# Recognition of a GIY-YIG domain protein by an antibody Fv

The surface covered by this antibody fragment comprises an acid-rich helix, a neighbouring strand and nearby loops and helical turns of a GIY-YIG domain-containing protein from Firmicutes bacterium HGW-Firmicutes-9. All structures and outcomes here are computed, and none has been confirmed by experiment.

Target: MKPQNKKDLITAYKQRAQIGGIYAVTNTQTGKSLVLASADIGGIRKRYEFSVLTGGCFHPKLQQDANQFGSGAFSFAVLEEMEKKATQTDREFMDDLEVLLSLWLEKYDPATLY

Starting design: VH: QVQLQESGAEVMKPGASVKISCKATGYVSPESYTEWVKQRPGHGLEWIGEIDLPDGETYYNEKFKGKATFTADTSSNTAYMQLSSLTSEDSAVYYCARRDFLGDYWGQGTTLTVSS VL: DIELTQSPATLSVTPGDSVSLSCRASQSVKNKLHWYQQKSHESPRLLIKYANILQSGIPSRFSGSGSGTDFTLSINSVETEDFGMYFCQQHLGDSSTFGGGTKLEIK

Predicted structure:
Amino acid sequence: MKPQNKKDLITAYKQRAQIGGIYAVTNTQTGKSLVLASADIGGIRKRYEFSVLTGGCFHPKLQQDANQFGSGAFSFAVLEEMEKKATQTDREFMDDLEVLLSLWLEKYDPATLY
Amino acid sequence: QVQLQESGAEVMKPGASVKISCKATGYVSPESYTEWVKQRPGHGLEWIGEIDLPDGETYYNEKFKGKATFTADTSSNTAYMQLSSLTSEDSAVYYCARRDFLGDYWGQGTTLTVSS
Amino acid sequence: DIELTQSPATLSVTPGDSVSLSCRASQSVKNKLHWYQQKSHESPRLLIKYANILQSGIPSRFSGSGSGTDFTLSINSVETEDFGMYFCQQHLGDSSTFGGGTKLEIK
Repeated sequence: MKPQNKKDLITAYKQRAQIGGIYAVTNTQTGKSLVLASADIGGIRKRYEFSVLTGGCFHPKLQQDANQFGSGAFSFAVLEEMEKKATQTDREFMDDLEVLLSLWLEKYDPATLY
Repeated sequence: QVQLQESGAEVMKPGASVKISCKATGYVSPESYTEWVKQRPGHGLEWIGEIDLPDGETYYNEKFKGKATFTADTSSNTAYMQLSSLTSEDSAVYYCARRDFLGDYWGQGTTLTVSS
Repeated sequence: DIELTQSPATLSVTPGDSVSLSCRASQSVKNKLHWYQQKSHESPRLLIKYANILQSGIPSRFSGSGSGTDFTLSINSVETEDFGMYFCQQHLGDSSTFGGGTKLEIK
């Protein structure tokens, strides 16, 4: 069996439990929230933590408030997790996450969203 | 905001190949996909295929297998579509579209003219 | 491939009219049906995703309904900026198709 050891390793990596979800980054001073989905909730949490550690801005939509209130004014919360099924394509998983995100957004007053 | 800038218009001879670029500027989500769409007058919109990120998986409309090839350069936030063995039927406007959880973004279109 | 049939091909209306555009799929696409607007010399713009979810920044006079094979885009009180082409797109699984389009034009 040809170079399938590397292909098999890549396939197994892609098929490992992939946990996506819906998260919120909230300005604790104003109560405004950025609510988004991610196909890798652990990865996005680490990206958020890195932005706080370095004094950077996690997301451009937060830039103005990060300038005004400081990068430490935000909090991060996972609202809901979703595991990718082994039978799903990446597109199908993204589709499910996008629908889940729309349901979460309906729970918010639009005036309180970034 | 994400903006997509496609490469400029191309005039090509039959049998040649062309590579159209689609550069994303602004915030680029790590979870996205880029679709490629063909539009000829009188034929509407045709889906050529897509390249999914982050893993780079490609999916092609059967009509365009062997015709179109997708690649991406994540360091420059640029997706590419190469069209090979050009014929007059390939004359069209070609769009790239990028979709992520923030939105749906379209390039301005690339006009390809194939003439002898 | 899944065919999408849009009707009518052309719809002539006066601003203020309410209209419905139809998209029918040759087989079930579940809720994986999206609606786009394309104005003359412009790129398409997403209006409705997953049959009935209004895209951020799109006016609330646009709405979508349907599932499976029969889908409708509704525009409540057409405005002058709404004239143009409307396309449906299905993306069930790893492939996609577009409908032939409906031209919305001023009467």

Binder residues are marked HC (heavy chain) or LC (light chain), and unmarked residues belong to the target. Numbering is sequential along each chain. Each step mutates the parent, the best design so far, and mutations carry forward only where stated.

## The strand and the adjoining helix

The first step puts aspartate in place of HC Phe101 and valine in place of LC Tyr50, and ranks far worse. In the parent, the phenylalanine lies against Ala37, Ser38, Met94, Leu97 and Glu98, while the tyrosine hydrogen-bonds to Asp95 and Glu98 and touches Val99. The variant cannot be placed reliably, but burying a charge and removing both rings are plausible costs.

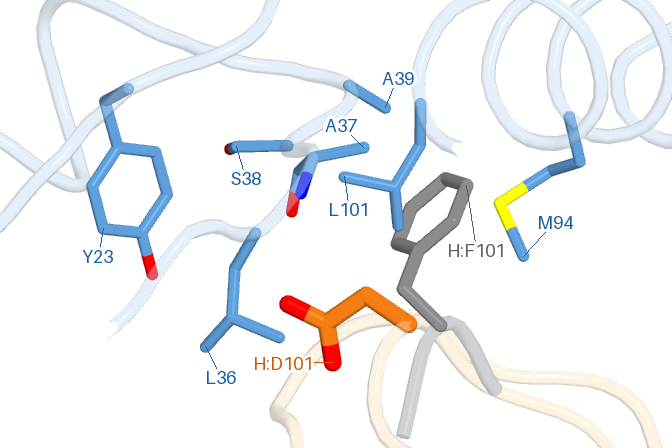
Aspartate in place of HC Phe101, overlaid on the parent's pose near Ala37 and Met94, with the old side chain gray, the new orange and target residues blue. Each close-up shows one of several predicted models, with close polar atoms joined by dashes; the text follows the consensus of the predictions, so the two can differ.

With tyrosines in place of HC Glu31 and LC Lys32, the design is predicted to bind far worse. The glutamate hydrogen-bonds to Ser38 and the Ala39 backbone, and the lysine pairs with Asp96. Bulky rings may suit these polar sites poorly, though no dependable pose shows how.

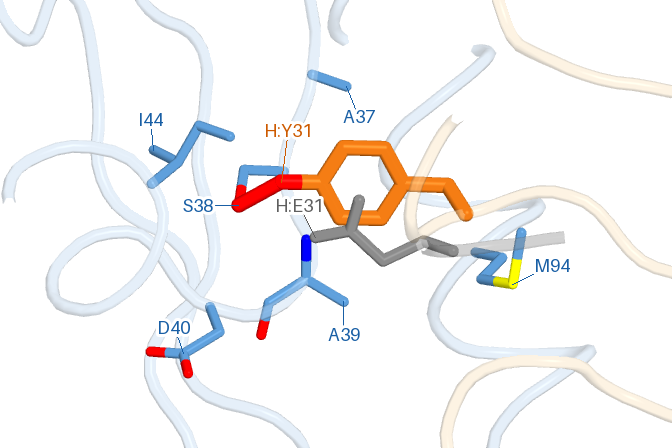
Tyrosine in place of HC Glu31, near Ser38, Ala39 and Asp40.

Aspartate in place of HC Glu31 and alanine in place of HC Tyr33 weaken the modelled interaction. Aspartate keeps the charge but seems too short for glutamate's hydrogen bonds. Alanine scarcely reaches Arg91, whereas tyrosine hydrogen-bonds to it and rests on Met94.

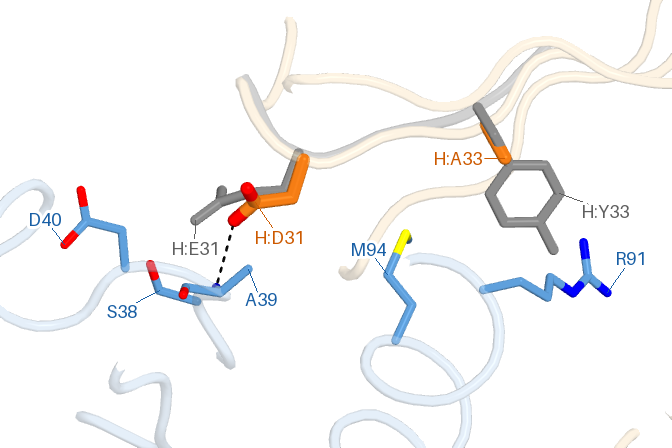
Aspartate in place of HC Glu31 and alanine in place of HC Tyr33, near Ser38, Arg91 and Met94.

Phenylalanine in place of HC Tyr33, with serine in place of LC His91, ranks worse. The phenylalanine preserves the ring contacts, but both positions lose their hydrogen bonds to Arg91, and the serine only grazes it. LC Ile53 also loses contact with Val99.

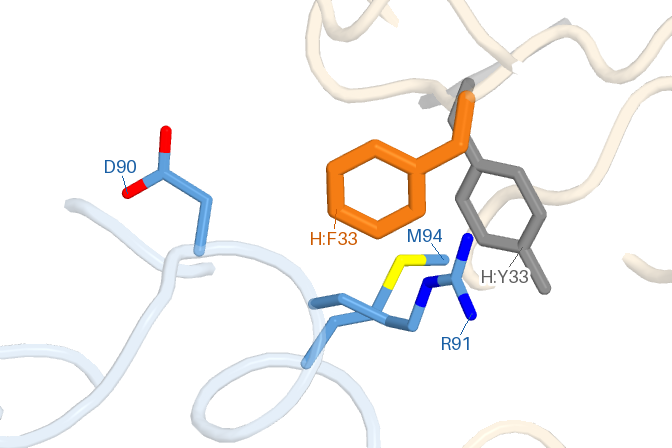
Phenylalanine in place of HC Tyr33, beside Arg91 and Met94.

Isoleucine in place of HC Ser32 and arginine in place of LC Lys49 are predicted to destabilize the complex. The serine's slight contact with Met94 disappears, while arginine keeps the framework salt bridge to Glu98. These contacts do little to explain the decline.

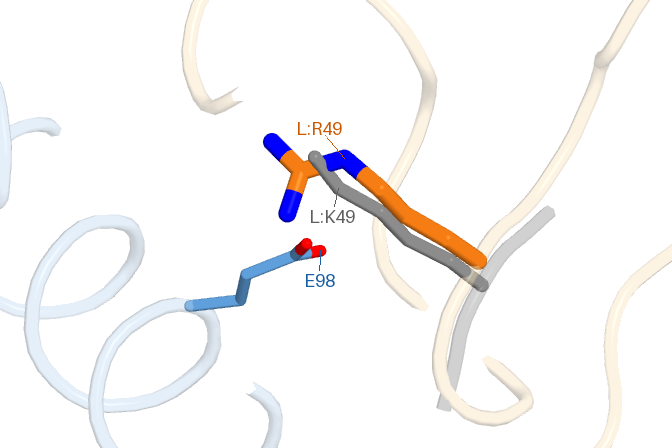
Arginine in place of LC Lys49, beside Glu98.

Tyrosine in place of HC Phe101 and leucine in place of LC Gly93 make binding far less likely, by the model. No reliable pose emerges. The added hydroxyl may fit poorly between strand and helix, or leucine may crowd the spot where glycine skims Arg91 and Glu92.

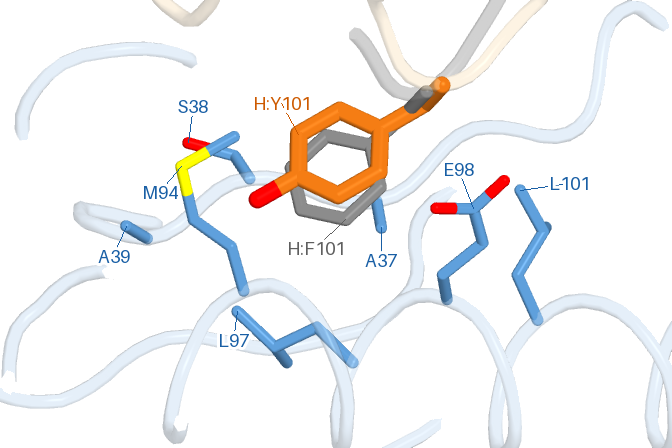
Tyrosine in place of HC Phe101, among Ala37, Met94 and Leu97.

With tryptophan in place of LC Tyr50 and aspartate in place of LC Gly93, the design ranks far worse. Its placement is uncertain. Tryptophan lacks the hydroxyl suited to Asp95 and Glu98, and the aspartate might repel Glu92.

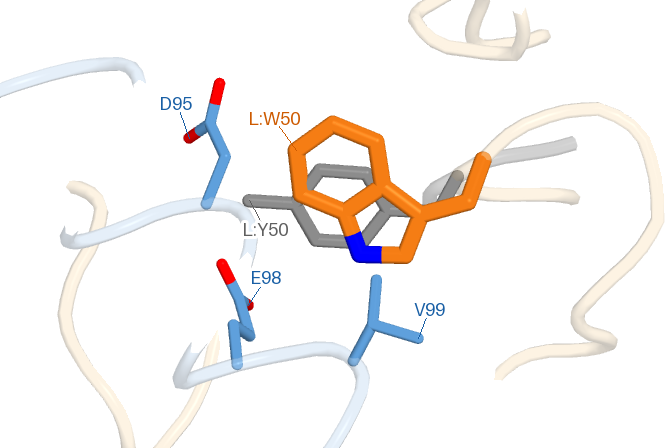
Tryptophan in place of LC Tyr50, near Asp95, Glu98 and Val99.

## The acidic face of the helix

Asparagine in place of HC Asp55 and tyrosine in place of LC Asn31 are predicted to stabilize the complex, and both carry forward. The new asparagine turns a like-charge encounter with Asp90 into a hydrogen bond. The tyrosine lies against Val99, previously only brushed from this position, and hydrogen-bonds to Asp96. Together these gains apparently outweigh losing the links from LC Lys32 to Asp96 and from LC Tyr50's hydroxyl to Glu98.

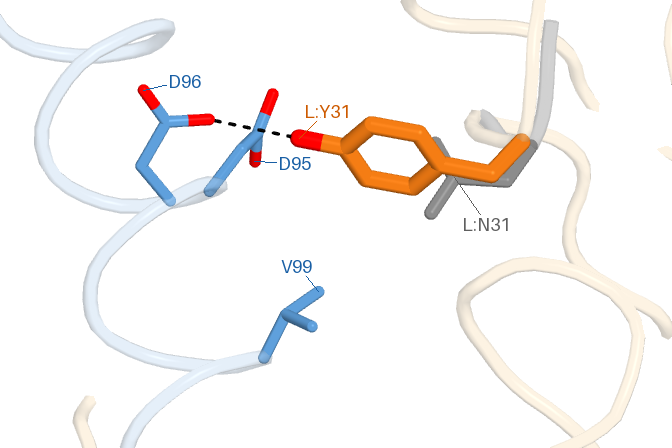
Tyrosine in place of LC Asn31, beside Asp96 and Val99.

Phenylalanine in place of the new LC Tyr31, with arginine in place of LC Lys49, is predicted to bind worse. Without its hydroxyl, the ring loses both Asp96 and Val99, suggesting that the hydrogen bond holds it in position. Arginine retains the Glu98 salt bridge, but may share responsibility.

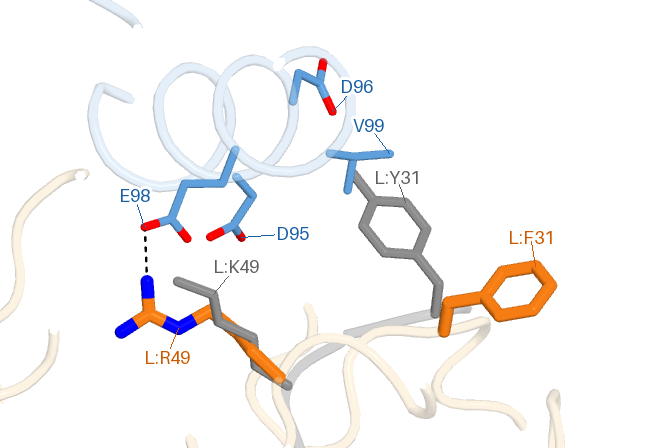
Phenylalanine in place of LC Tyr31 and arginine in place of LC Lys49, near Asp96, Glu98 and Val99.

## The His59 edge and the centre

The next step puts lysine in place of HC Tyr27 and phenylalanine in place of LC Gly93, and the modelled interaction gets weaker. Lysine keeps the tyrosine's contact with Pro60 but loses His59, and the phenylalanine hardly engages the target. HC Glu31 also releases Ser38, and gains elsewhere, including a salt bridge from HC Arg99 to Asp95, apparently fail to compensate.

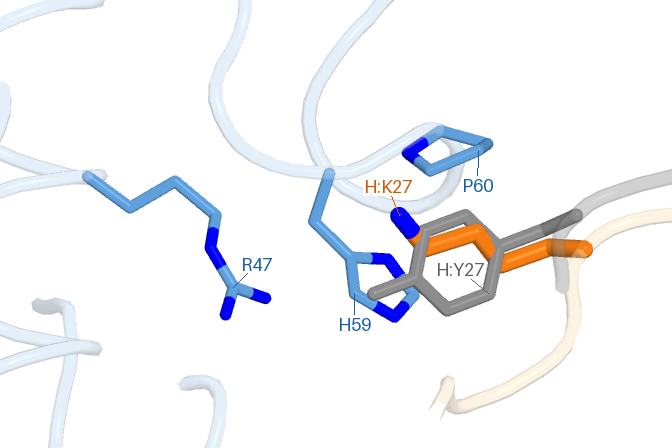
Lysine in place of HC Tyr27, near His59 and Pro60.

Asparagine in place of HC Glu31 and arginine in place of HC Phe101 rank far worse. The model finds no convincing arrangement. Arginine probably suits the phenylalanine's largely nonpolar niche poorly, and asparagine may fall short of the glutamate's partners, Ser38, Ala39 and Asp40.

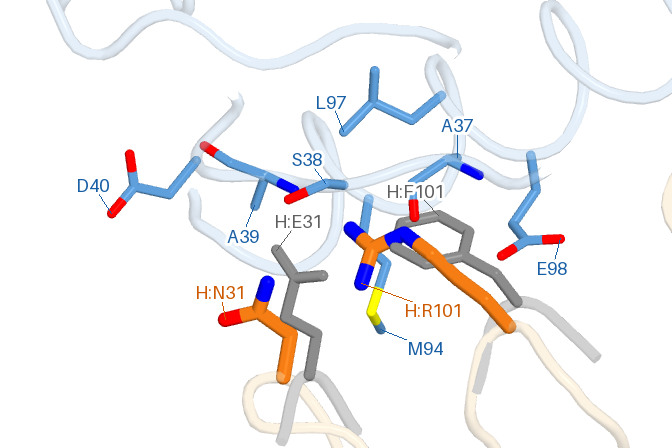
Arginine in place of HC Phe101 and asparagine in place of HC Glu31, near Ser38, Met94 and Leu97.

Leucine in place of HC Asp100 and arginine in place of LC Tyr50 greatly weaken the modelled interaction. The parent's aspartate only brushes Met94 and Glu98, whereas its tyrosine spreads over Asp95, Glu98 and Val99. The variant's pose is unresolved, but a complementary charge may be a poor substitute for that ring.

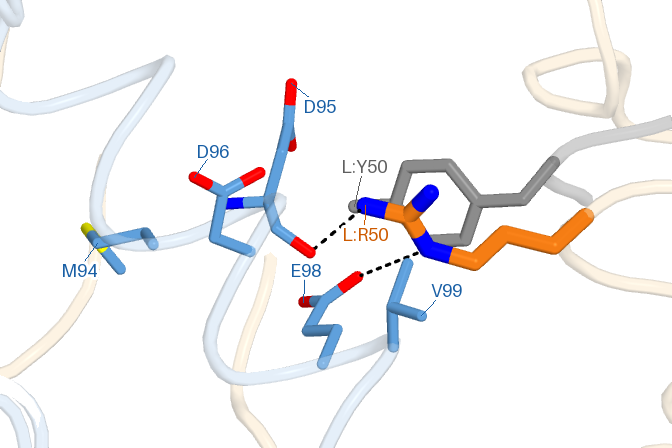
Arginine in place of LC Tyr50, near Asp95, Glu98 and Val99.

With glutamate in place of HC Leu102 and arginine in place of LC Leu54, the design is predicted to bind far better and becomes the parent. Glutamate preserves leucine's contacts with Leu36 and His59 while adding a hydrogen bond to the histidine. Neither residue at LC position 54 contacts the target consistently, although arginine could favor the acidic helix from a distance. The two contributions cannot be separated.

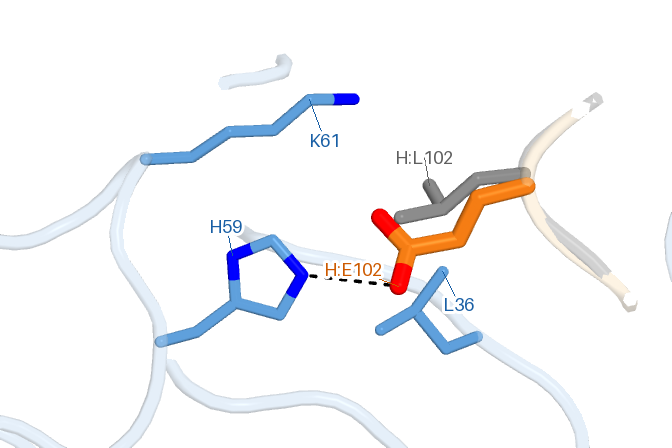
Glutamate in place of HC Leu102, near Leu36, His59 and Lys61.

## Around Arg91 and Asp95

Serine in place of LC His91 and asparagine in place of LC Asp94 leave the ranking about the same. Serine again gives up the hydrogen bond to Arg91, and asparagine just reaches Thr89. HC Arg99 no longer sits close to Arg91, so reduced repulsion may offset the loss.

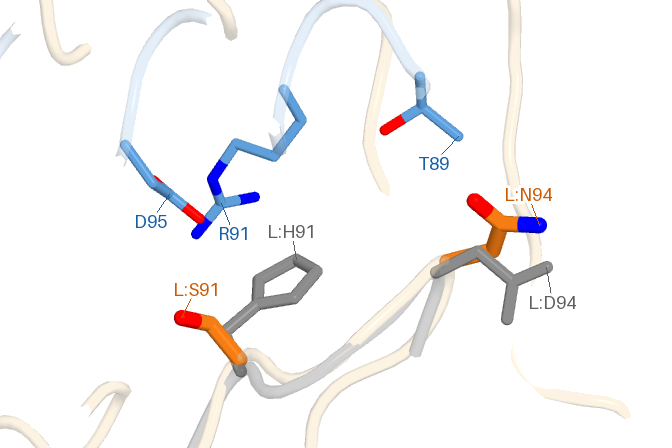
Serine in place of LC His91 and asparagine in place of LC Asp94, near Thr89, Arg91 and Asp95.

Asparagine in place of HC Glu50 and arginine in place of LC Leu92 hardly alter predicted binding. The glutamate's salt bridge to Arg91 vanishes, while the new arginine, like leucine, merely grazes Glu92. That bridge appears dispensable in this combination.

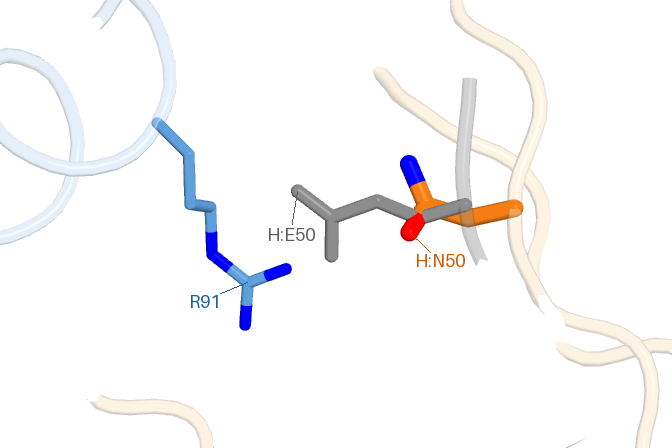
Asparagine in place of HC Glu50, near Arg91.

Aspartate in place of HC Ser32 and tryptophan in place of LC Tyr50 are predicted to destabilize the complex severely. The aspartate makes only faint contact with Met94. Tryptophan covers the same residues as tyrosine but loses the Asp95 hydrogen bond. Although HC Glu102 gains a salt bridge to Lys61, HC Tyr33 leaves Met94 and LC Tyr31 leaves Val99, suggesting a wider disturbance.

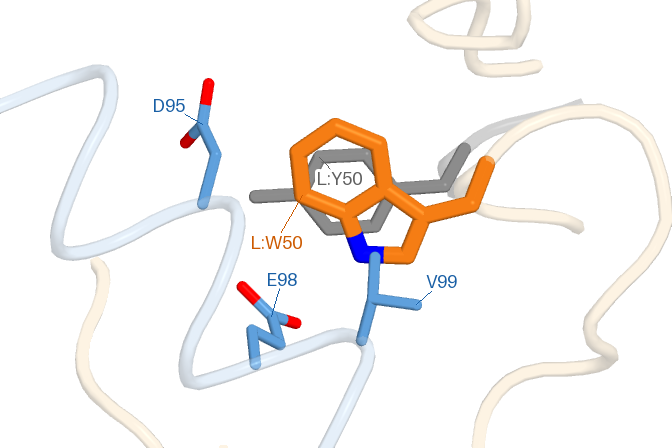
Tryptophan in place of LC Tyr50, beside Asp95, Glu98 and Val99.

Histidine in place of HC Glu57, with glutamine in place of LC His91, ranks about level with the parent. The new histidine replaces a like-charge approach to Asp90 with a hydrogen bond, and glutamine stays against Arg91 with a backbone hydrogen bond. Other contacts to Arg91 form, but HC Tyr33 loses its hydrogen bond there, so gains and losses may cancel.

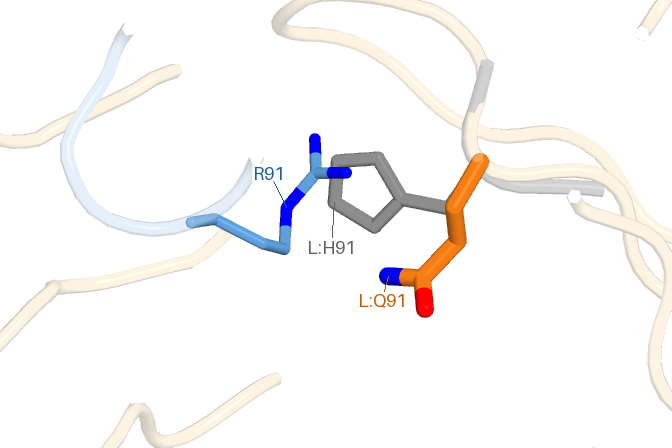
Glutamine in place of LC His91, beside Arg91.

## The whole interface

The best design ranks far better than the start and has a confidently predicted interface. Its mutations give it HC Asn55, HC Glu102, LC Tyr31 and LC Arg54.

Final design: VH: QVQLQESGAEVMKPGASVKISCKATGYVSPESYTEWVKQRPGHGLEWIGEIDLPNGETYYNEKFKGKATFTADTSSNTAYMQLSSLTSEDSAVYYCARRDFEGDYWGQGTTLTVSS VL: DIELTQSPATLSVTPGDSVSLSCRASQSVKYKLHWYQQKSHESPRLLIKYANIRQSGIPSRFSGSGSGTDFTLSINSVETEDFGMYFCQQHLGDSSTFGGGTKLEIK

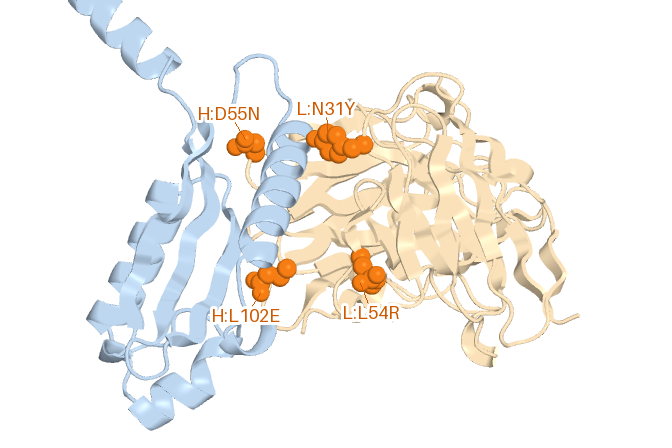
The final complex, with the target pale blue, the binder pale orange and the mutated side chains as orange spheres.

Because every step pairs mutations, preferences at single positions are inferences. The predictions favor an aromatic centre: HC Phe101 between strand and helix, and LC Tyr50 across Asp95, Glu98 and Val99. Every variant replacing either ranks far worse, so charged, smaller and even alternative aromatic side chains are best avoided there.

Around that centre, they favor side chains that combine packing with hydrogen bonding: HC Glu31 at Ser38 and Ala39, HC Glu102 at His59, HC Tyr33 at Arg91, and LC Tyr31 at Asp96 and Val99. They also favor a ring at HC position 27, a neutral hydrogen-bond donor at HC position 55 facing Asp90, and lysine at LC position 49. The links from HC Glu50 and LC His91 to Arg91 appear more negotiable, whereas shortening HC Glu31 or removing the hydroxyl from HC Tyr33 or LC Tyr31 accompanies weaker predicted binding.